The target is a GIY-YIG nuclease family protein from the Pseudomonas aeruginosa group.

Target sequence: MNYGFIYCLENRAFPGIYKVGMTERSPSTRCDELSSSTSIPHPFEILFYMEVESARTVEAMAFSLFDAVRVNASREFFKLDPIELYESLKQYAMTDYVSPDFLLMQHRKVDEVSA

Starting binder, a nanobody (VHH), numbered sequentially along its chain: EVQLVESGGGLVQPGGSLTLSCAASGFIPNVVTNAWYRQAPGKKRELVAGILSDGDTFYMDSVKGRFTISRDNAKNSVYLQMNSLRAEDTAVYYCATDYIDDDELEAVWGQGTLVTVSS

Backbone model:
């Protein structure tokens, strides 16, 4: 088993496209590393992450489930609905973090379905 | 090495229009976004408008309805049509192309073109 985190990151430079990956370290540290290694002036921001028992397996499943919406043959960039991603993975989460922006997205989606 | 060159800036009165152009000297593979940024003196560079590789566009709130981004892939060019210009639109405008190289996000930047909106 390889405990770790699955994360979903957003960037204002490409709305609607998300970076999905895994780390065995802190998701916040990973997000900072990714933001500092790019020449794009906007940092990545965490939408959510989940602690899971088998991070590589869960990442591979997420990549398989969303392969059809992968951006430009990239491994880790997807044009997807992050709520659908979260819902498909939440059963594996031991703990999770969701950002204030993601909570607002979730709230809006519930309102649309109820209306 | 691919270069981006902006053109079309200048002095214009409030309410006027300008068209900015951004020409790439060659092909950039795995493009995610073509975008326009601007930077006014003493301010941080801000994203104005972008067009994703699939054609979807997005704009900052203050320019929605006034600015239109478009792309001509045959000419390796991106355009920003700016209408109903205001004094607060005064800035140096930069084009950028964001692309993926071996799972890393990279950008190519132009040198900028000045837009001045003044009576």
């Amino acid at each position: 088993m390889n405990y770790g985190f699955i994360y979903c990151l957003e960037n204002r430079a490409f709305p609607g496209i998300y970076k999905v990956g895994m780390t065995e370290r802190s998701p916040s540290t990973r997000c900072d590393e990714l933001s500092s290694s790019t020449s794009i002036p906007h940092p990545f921001e965490i939408l959510f992450y989940m602690e899971v028992e088998s991070a590589r397996t869960v990442e591979a499943m997420a990549f398989s489930l969303f392969d059809a919406v992968r951006v430009n043959a990239s491994r880790e960039f997807f044009k997807l609905d992050p709520i659908e991603l979260y819902e498909s993975l939440k059963q594996y989460a031991m703990t999770d973090y969701v950002s204030p922006d993601f909570l607002l997205m979730q709230h809006r989606k519930v309102d649309e379905v109820s209306a | 090495e691919v270069q981006l060159v902006e053109s079309g800036g200048g002095l214009v009165q409030p309410g006027g229009s300008l068209t900015l152009s951004c020409a790439a000297s060659g092909f950039i593979p795995n493009v995610v976004t073509n975008a326009w940024y601007r930077q006014a003196p003493g301010k941080k560079r801000e994203l104005v408008a972008g067009i994703l590789s699939d054609g979807d566009t997005f704009y900052m709130d203050s320019v929605k309805g006034r600015f239109t981004i478009s792309r001509d892939n045959a000419k390796n060019s991106v355009y920003l049509q700016m209408n109903s210009l205001r004094a607060e639109d005064t800035a140096v405008y930069y084009c950028a192309t964001d692309y993926i190289d071996d799972d890393e996000l990279e950008a190519v930047w132009g040198q900028g073109t000045l837009v001045t909106v003044s009576s």

Every structure and binding outcome described here is computed rather than measured.

## Step 1: V32L+D98N

Think of V32L+D98N as a predicted upgrade to binding over the starting design, which is the first parent. In the binder's CDR1, Val32 rests against target Phe14. Leucine, one carbon longer, keeps that contact and also reaches target Ile17 and Val71, while binder Thr33 settles against Phe14. In CDR3, position 98 touches target Ile40 as either aspartate or asparagine.

Fuller coverage of a hydrophobic patch is a plausible reason for the gain, though removing a charge beside Ile40 could also contribute. Both replacements pass into the new parent.

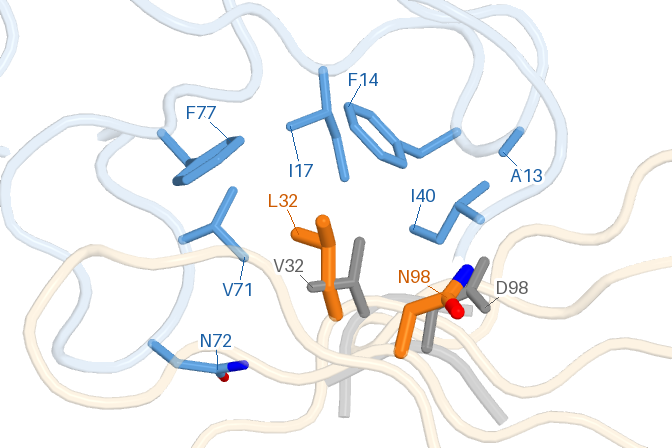
V32L+D98N, with old side chains in gray, new ones in orange and target residues, including Phe14, Ile17, Ile40 and Val71, in blue. Only one of the repeated predictions is pictured each time, with dashes for its possible hydrogen bonds; only those that persist from model to model count as bonds in the text.

## Step 2: D56T+D103Y

The predicted binding verdict on D56T+D103Y: worsened. In the parent, Asp56 of CDR2 forms a salt bridge with target Lys79, and Asp103 of CDR3 forms one with target Arg75. Thr56 makes no lasting contact, and Tyr103 lies against Arg75 with no charge to offer it. The lost charge pairing probably explains the decline, although the cost cannot be divided between the two sites. The parent stays.

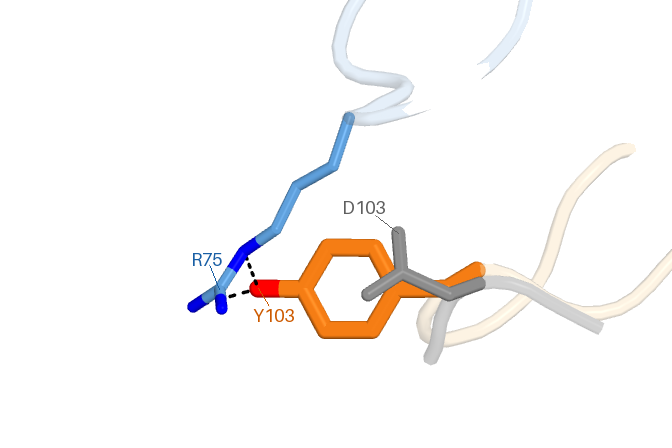
The binder's D103Y replacement beside target Arg75.

## Step 3: F58Y+I100V

With F58Y+I100V in place, the target is predicted to be engaged better than by the parent. Phe58 in CDR2 sits against target Pro15. Tyrosine preserves that contact, leans on target Ala13 as well, and hydrogen-bonds to its backbone. In CDR3, the smaller Val100 touches target Ser74 and Phe77 just as isoleucine does, and Asp103 gains a hydrogen bond to the backbone of target Arg75.

The tyrosine hydroxyl is an attractive explanation, since it adds a polar contact without giving up the ring, but its effect is not isolated. Both replacements are carried forward.

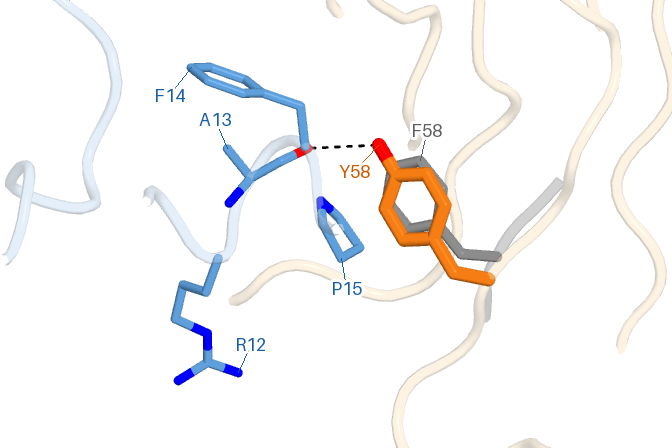
The binder's F58Y replacement with target Arg12, Ala13, Phe14 and Pro15.

## Step 4: D54I+V100L

The binder is changed by D54I+V100L, and what follows for predicted binding is impairment. Asp54 in CDR2 both touches target Lys79 and pairs with its charge, whereas isoleucine can only touch it. Leu100 meets the same target residues as valine, Ser74 and Phe77. Elsewhere, binder Ser53 gains a hydrogen bond to target Asn72, and binder Tyr58 takes over from Leu52 in contacting target Phe14. These gains apparently fail to repay the missing salt bridge, though the bulkier leucine may carry its own cost. Neither replacement is kept.

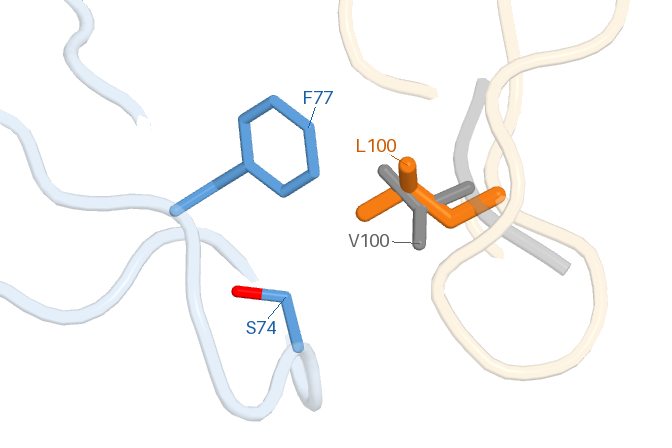
The binder's V100L replacement next to target Ser74 and Phe77.

## Step 5: V31Y+D103T

In the modelled complex, the V31Y+D103T variant binds less favorably than the parent. Binder position 31 hydrogen-bonds to target Asn72 through its backbone, and the bond survives the change of side chain. Thr103, however, only grazes target Lys19, Arg75 and Glu76, giving up the salt bridge, hydrogen bond and packing that aspartate makes with Arg75. That loss is the likelier cause, and new contacts from binder Leu47 to target Ala13 and His42 do not appear to offset it. The parent is unchanged.

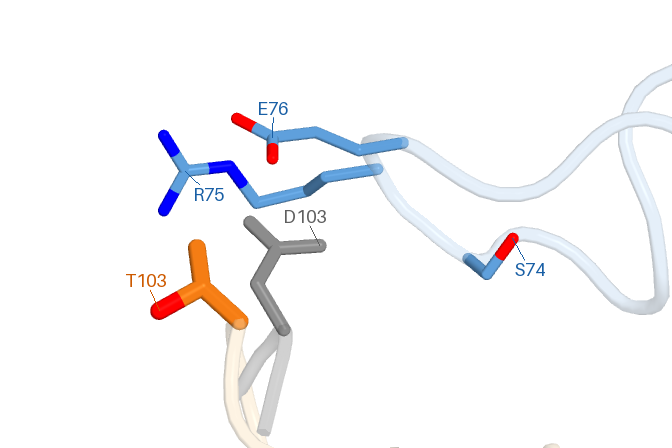
The binder's D103T replacement near target Ser74, Arg75 and Glu76.

## Step 6: T33W+L52V

Think of T33W+L52V as a large downgrade to predicted binding. In the parent, Thr33 and Leu52 both lie against target Phe14. The variant cannot be placed reliably on the target, so there are no new contacts to inspect. Tryptophan may crowd Phe14, the shorter valine may leave a gap beside it, or both. The pair is dropped.

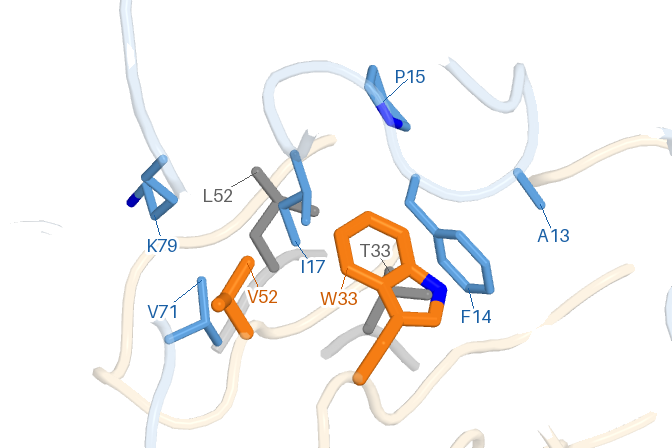
The binder's T33W+L52V replacements among target residues including Ala13, Phe14, Pro15 and Ile17.

## Step 7: L32T

The computed verdict on binding for L32T: greatly worsened. The parent's Leu32 nestles among target Phe14, Ile17, Val71 and Phe77, and with threonine there no dependable binding arrangement emerges. Because this replacement comes alone, the effect belongs to position 32. Threonine is shorter and carries a hydroxyl, so it presumably neither spans this nonpolar patch nor suits its chemistry. Leu32 stays.

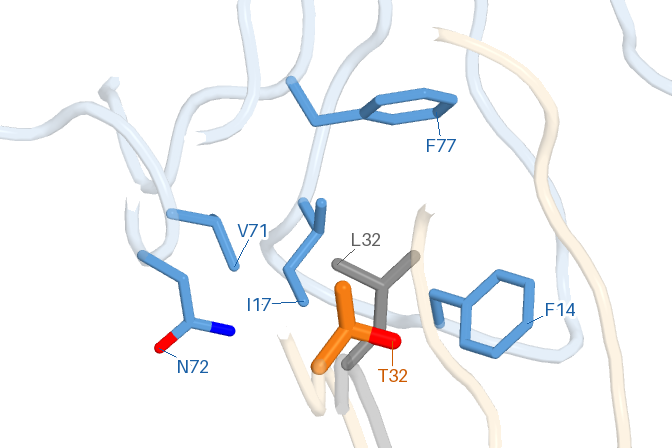
The binder's L32T replacement with target Phe14, Ile17, Val71, Asn72 and Phe77.

## Step 8: N30I+T33W

With N30I+T33W in place, the target is expected to be engaged far worse than by the parent. Binder Asn30 only brushes target Asn72 and Ala73, while Thr33 sits against target Phe14. The variant's position on the target is too uncertain to assign contacts. Suspicion falls on Trp33, which is shared with step 6, but each time it has a companion replacement. The parent is retained.

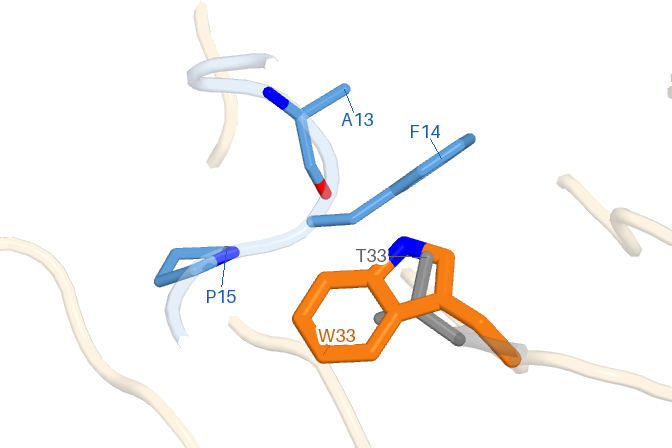
The binder's T33W replacement beside target Ala13, Phe14 and Pro15.

## Step 9: T33M

The binder is changed by T33M alone, and the prediction is a severe impairment of binding. Where threonine rests on target Phe14, methionine leaves the complex without a trustworthy geometry. Methionine and tryptophan are both larger than threonine, and both lack its hydroxyl and its branch near the backbone. A reasonable inference is that space here is tight, so extra hydrophobic bulk does not help even beside an aromatic ring. Thr33 is kept.

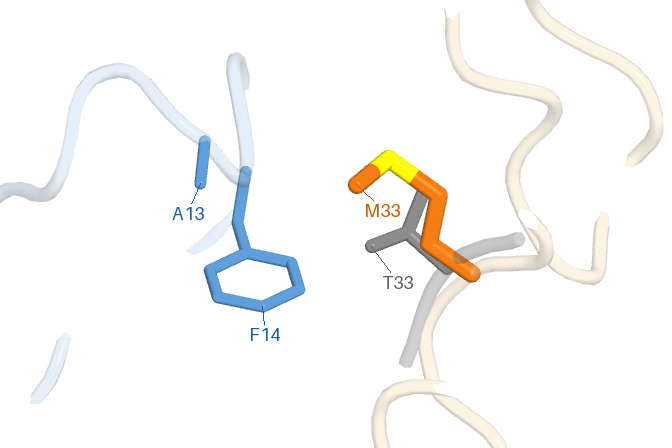
The binder's T33M replacement beside target Ala13 and Phe14.

## Step 10: V31Y+N98D

In the computed complex, the V31Y+N98D variant binds about as favorably as the parent. Tyr31 keeps the backbone hydrogen bond to target Asn72, and Asp98 keeps the contact with target Ile40. Binder Asp103 loses its packing and hydrogen bond with target Arg75, while binder Leu47 and Leu105 gain backbone hydrogen bonds to target His42 and Thr38, respectively.

The parent stays, but the comparison is useful. Unless the two replacements cancel each other, it suggests that V32L supplies most of the gain in step 1 and D103T most of the loss in step 5.

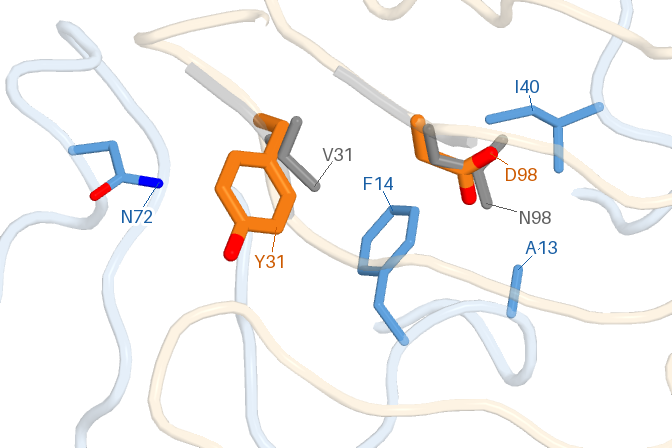
The binder's V31Y+N98D replacements with target Ala13, Phe14, Ile40 and Asn72.

## Step 11: L52I+Y58R

Think of L52I+Y58R as a steep downgrade to modelled binding. The parent's Leu52 touches target Phe14, and its Tyr58 lies over target Ala13 and Pro15, bonding to the Ala13 backbone. No convincing placement is found for the variant. Arginine trades a ring for a flexible, charged chain on a largely nonpolar surface, and isoleucine moves a branch point next to Phe14. Either could spoil the fit, and neither is adopted.

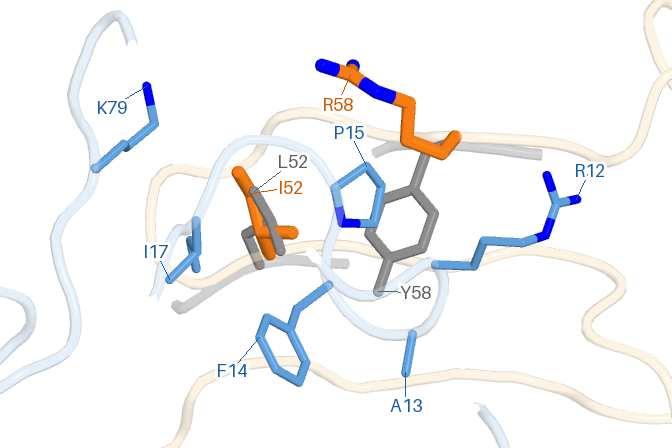
The binder's L52I+Y58R replacements with target residues including Ala13, Phe14, Pro15 and Ile17.

## Step 12: N98Y

The predicted binding verdict on N98Y: improved. Asn98 touches only target Ile40, whereas tyrosine extends to target Ala13 and Phe14 too. Nearby, framework Tyr37 gains packing and a hydrogen bond with target His42, and binder Ala107 meets target Ser39. In exchange, binder Val100 leaves target Ser74, and Asp103 loses its hydrogen bond to the target's Arg75 backbone.

The ring probably helps by filling nonpolar space between two target loops. This variant becomes the parent.

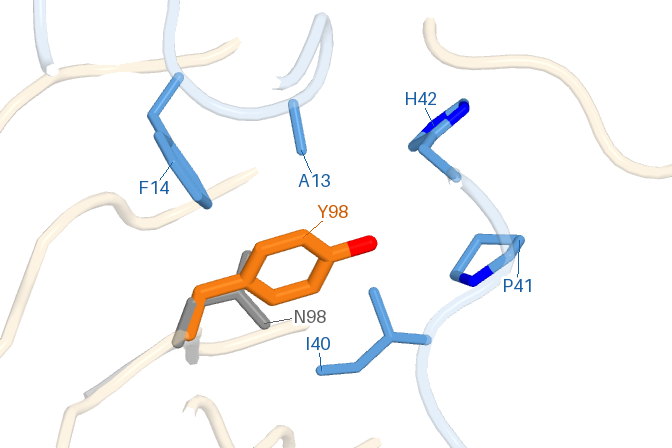
The binder's N98Y replacement among target Ala13, Phe14, Ile40, Pro41 and His42.

## Step 13: Y98I

With Y98I in place, the target is predicted to be engaged about as well as by the parent. Isoleucine gives up target Ala13 but still touches both Phe14 and Ile40. This refines the lesson of step 12: neither an aromatic ring nor a hydroxyl seems necessary, and what appears to count is a hydrophobic side chain that reaches both residues. The parent keeps Tyr98.

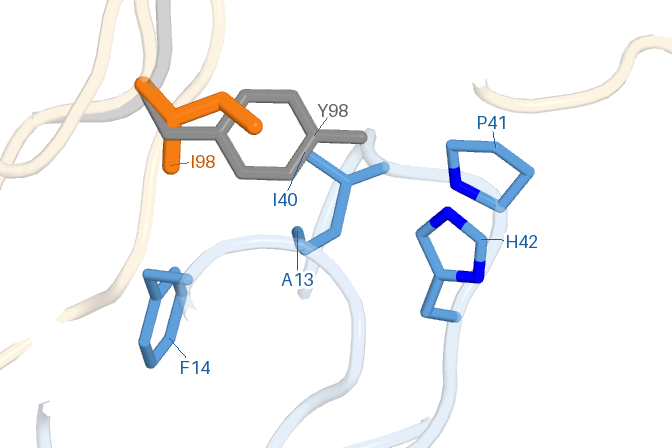
The binder's Y98I replacement among target Ala13, Phe14, Ile40, Pro41 and His42.

## Step 14: D56S+D103S

The binder is changed by D56S+D103S, and computed binding is impaired. Asp56 and Asp103 lie against target Lys79 and Arg75, respectively, each forming a salt bridge. The short, neutral serines make only glancing contact, and binder Leu52 also loses touch with Lys79. Step 2 removes the same charges with different side chains and also fares worse, which points to charge as the missing property. Both aspartates stay.

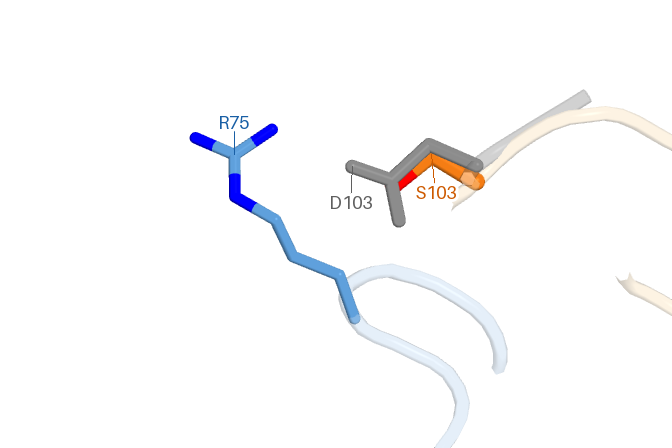
The binder's D103S replacement beside target Arg75.

## Step 15: D56E+Y98I

In the modelled complex, the D56E+Y98I variant binds about as favorably as the parent. Glu56 retains the salt bridge to target Lys79, although neither it nor binder Leu52 now packs against that lysine. Ile98 again touches target Phe14 and Ile40 but not Ala13, and binder Glu104 gains a hydrogen bond to target Ser37. Since Y98I is neutral by itself, position 56 appears to accept either acidic side chain. The parent is not replaced.

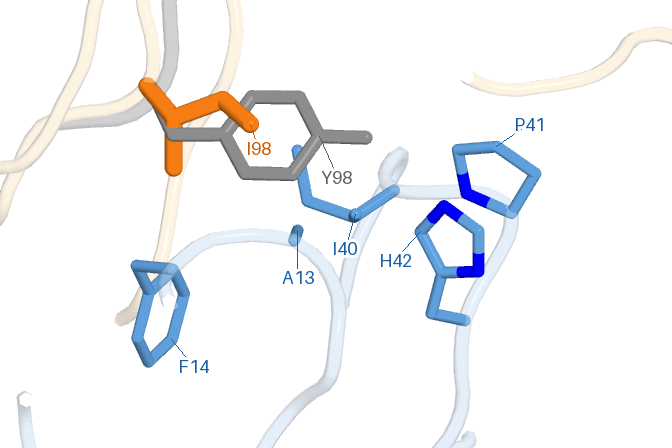
The Y98I replacement of this pair, with target residues including Ala13, Phe14 and Ile40.

## Step 16: D54N

Think of D54N as a major downgrade to predicted binding. Asparagine has nearly the shape of aspartate and still rests against target Lys79, but the salt bridge is gone. Binder Leu52 also loses Lys79 while gaining target Pro15. With size almost unchanged, this is the clearest sign that the charge at position 54 matters, in agreement with step 4. The contacts do not explain why the loss is larger here than in that step. Asp54 is kept.

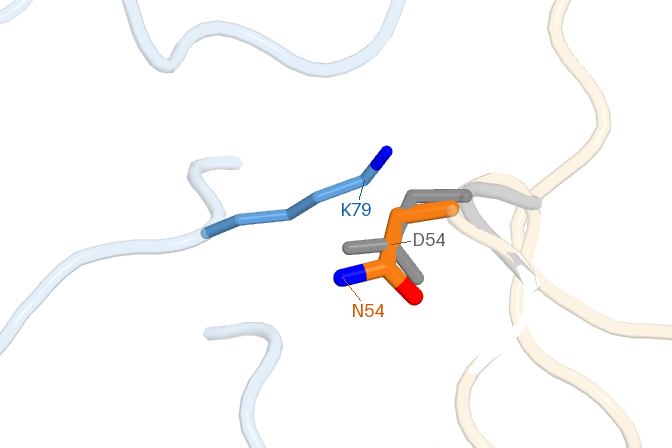
The binder's D54N replacement beside target Lys79.

## What this target wants from a binder

The best design overall is the parent established in step 12. It differs from the start by V32L+F58Y+D98Y+I100V and is predicted to bind far better, with a confidently modelled interface.

Final sequence: EVQLVESGGGLVQPGGSLTLSCAASGFIPNVLTNAWYRQAPGKKRELVAGILSDGDTYYMDSVKGRFTISRDNAKNSVYLQMNSLRAEDTAVYYCATYYVDDDELEAVWGQGTLVTVSS

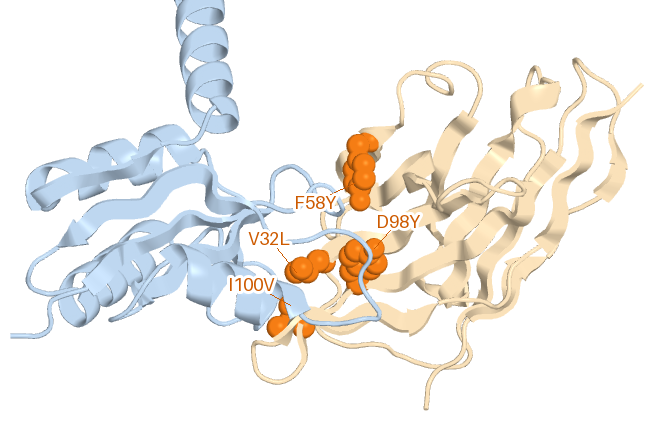
The whole final complex, with the target in pale blue, the binder in pale orange and the side chains that differ from the start as orange spheres.

The predictions favor a closely fitted hydrophobic center around target Phe14. On the binder, this means leucine at 32, a compact threonine at 33, and tyrosine or isoleucine at 98 to reach target Ile40 as well, with Leu52 and Leu105 completing the surround. Tyr58 covers target Ala13 and Pro15, and Val100 meets target Phe77, though these two are favored only as a pair. Framework Tyr37 and Trp109 contact the target loop from Ser39 to His42, but no step varies them.

Around that center, the predictions favor acidic binder residues facing the target's basic ones: aspartate at 54 and either aspartate or glutamate at 56 for Lys79, and aspartate at 103 for Arg75. The evidence is most direct at 54. Binder position 31, which bonds through its backbone, seems more tolerant. The predictions argue against neutralizing those acids, putting a short polar residue at 32, enlarging 33, or combining isoleucine at 52 with arginine at 58.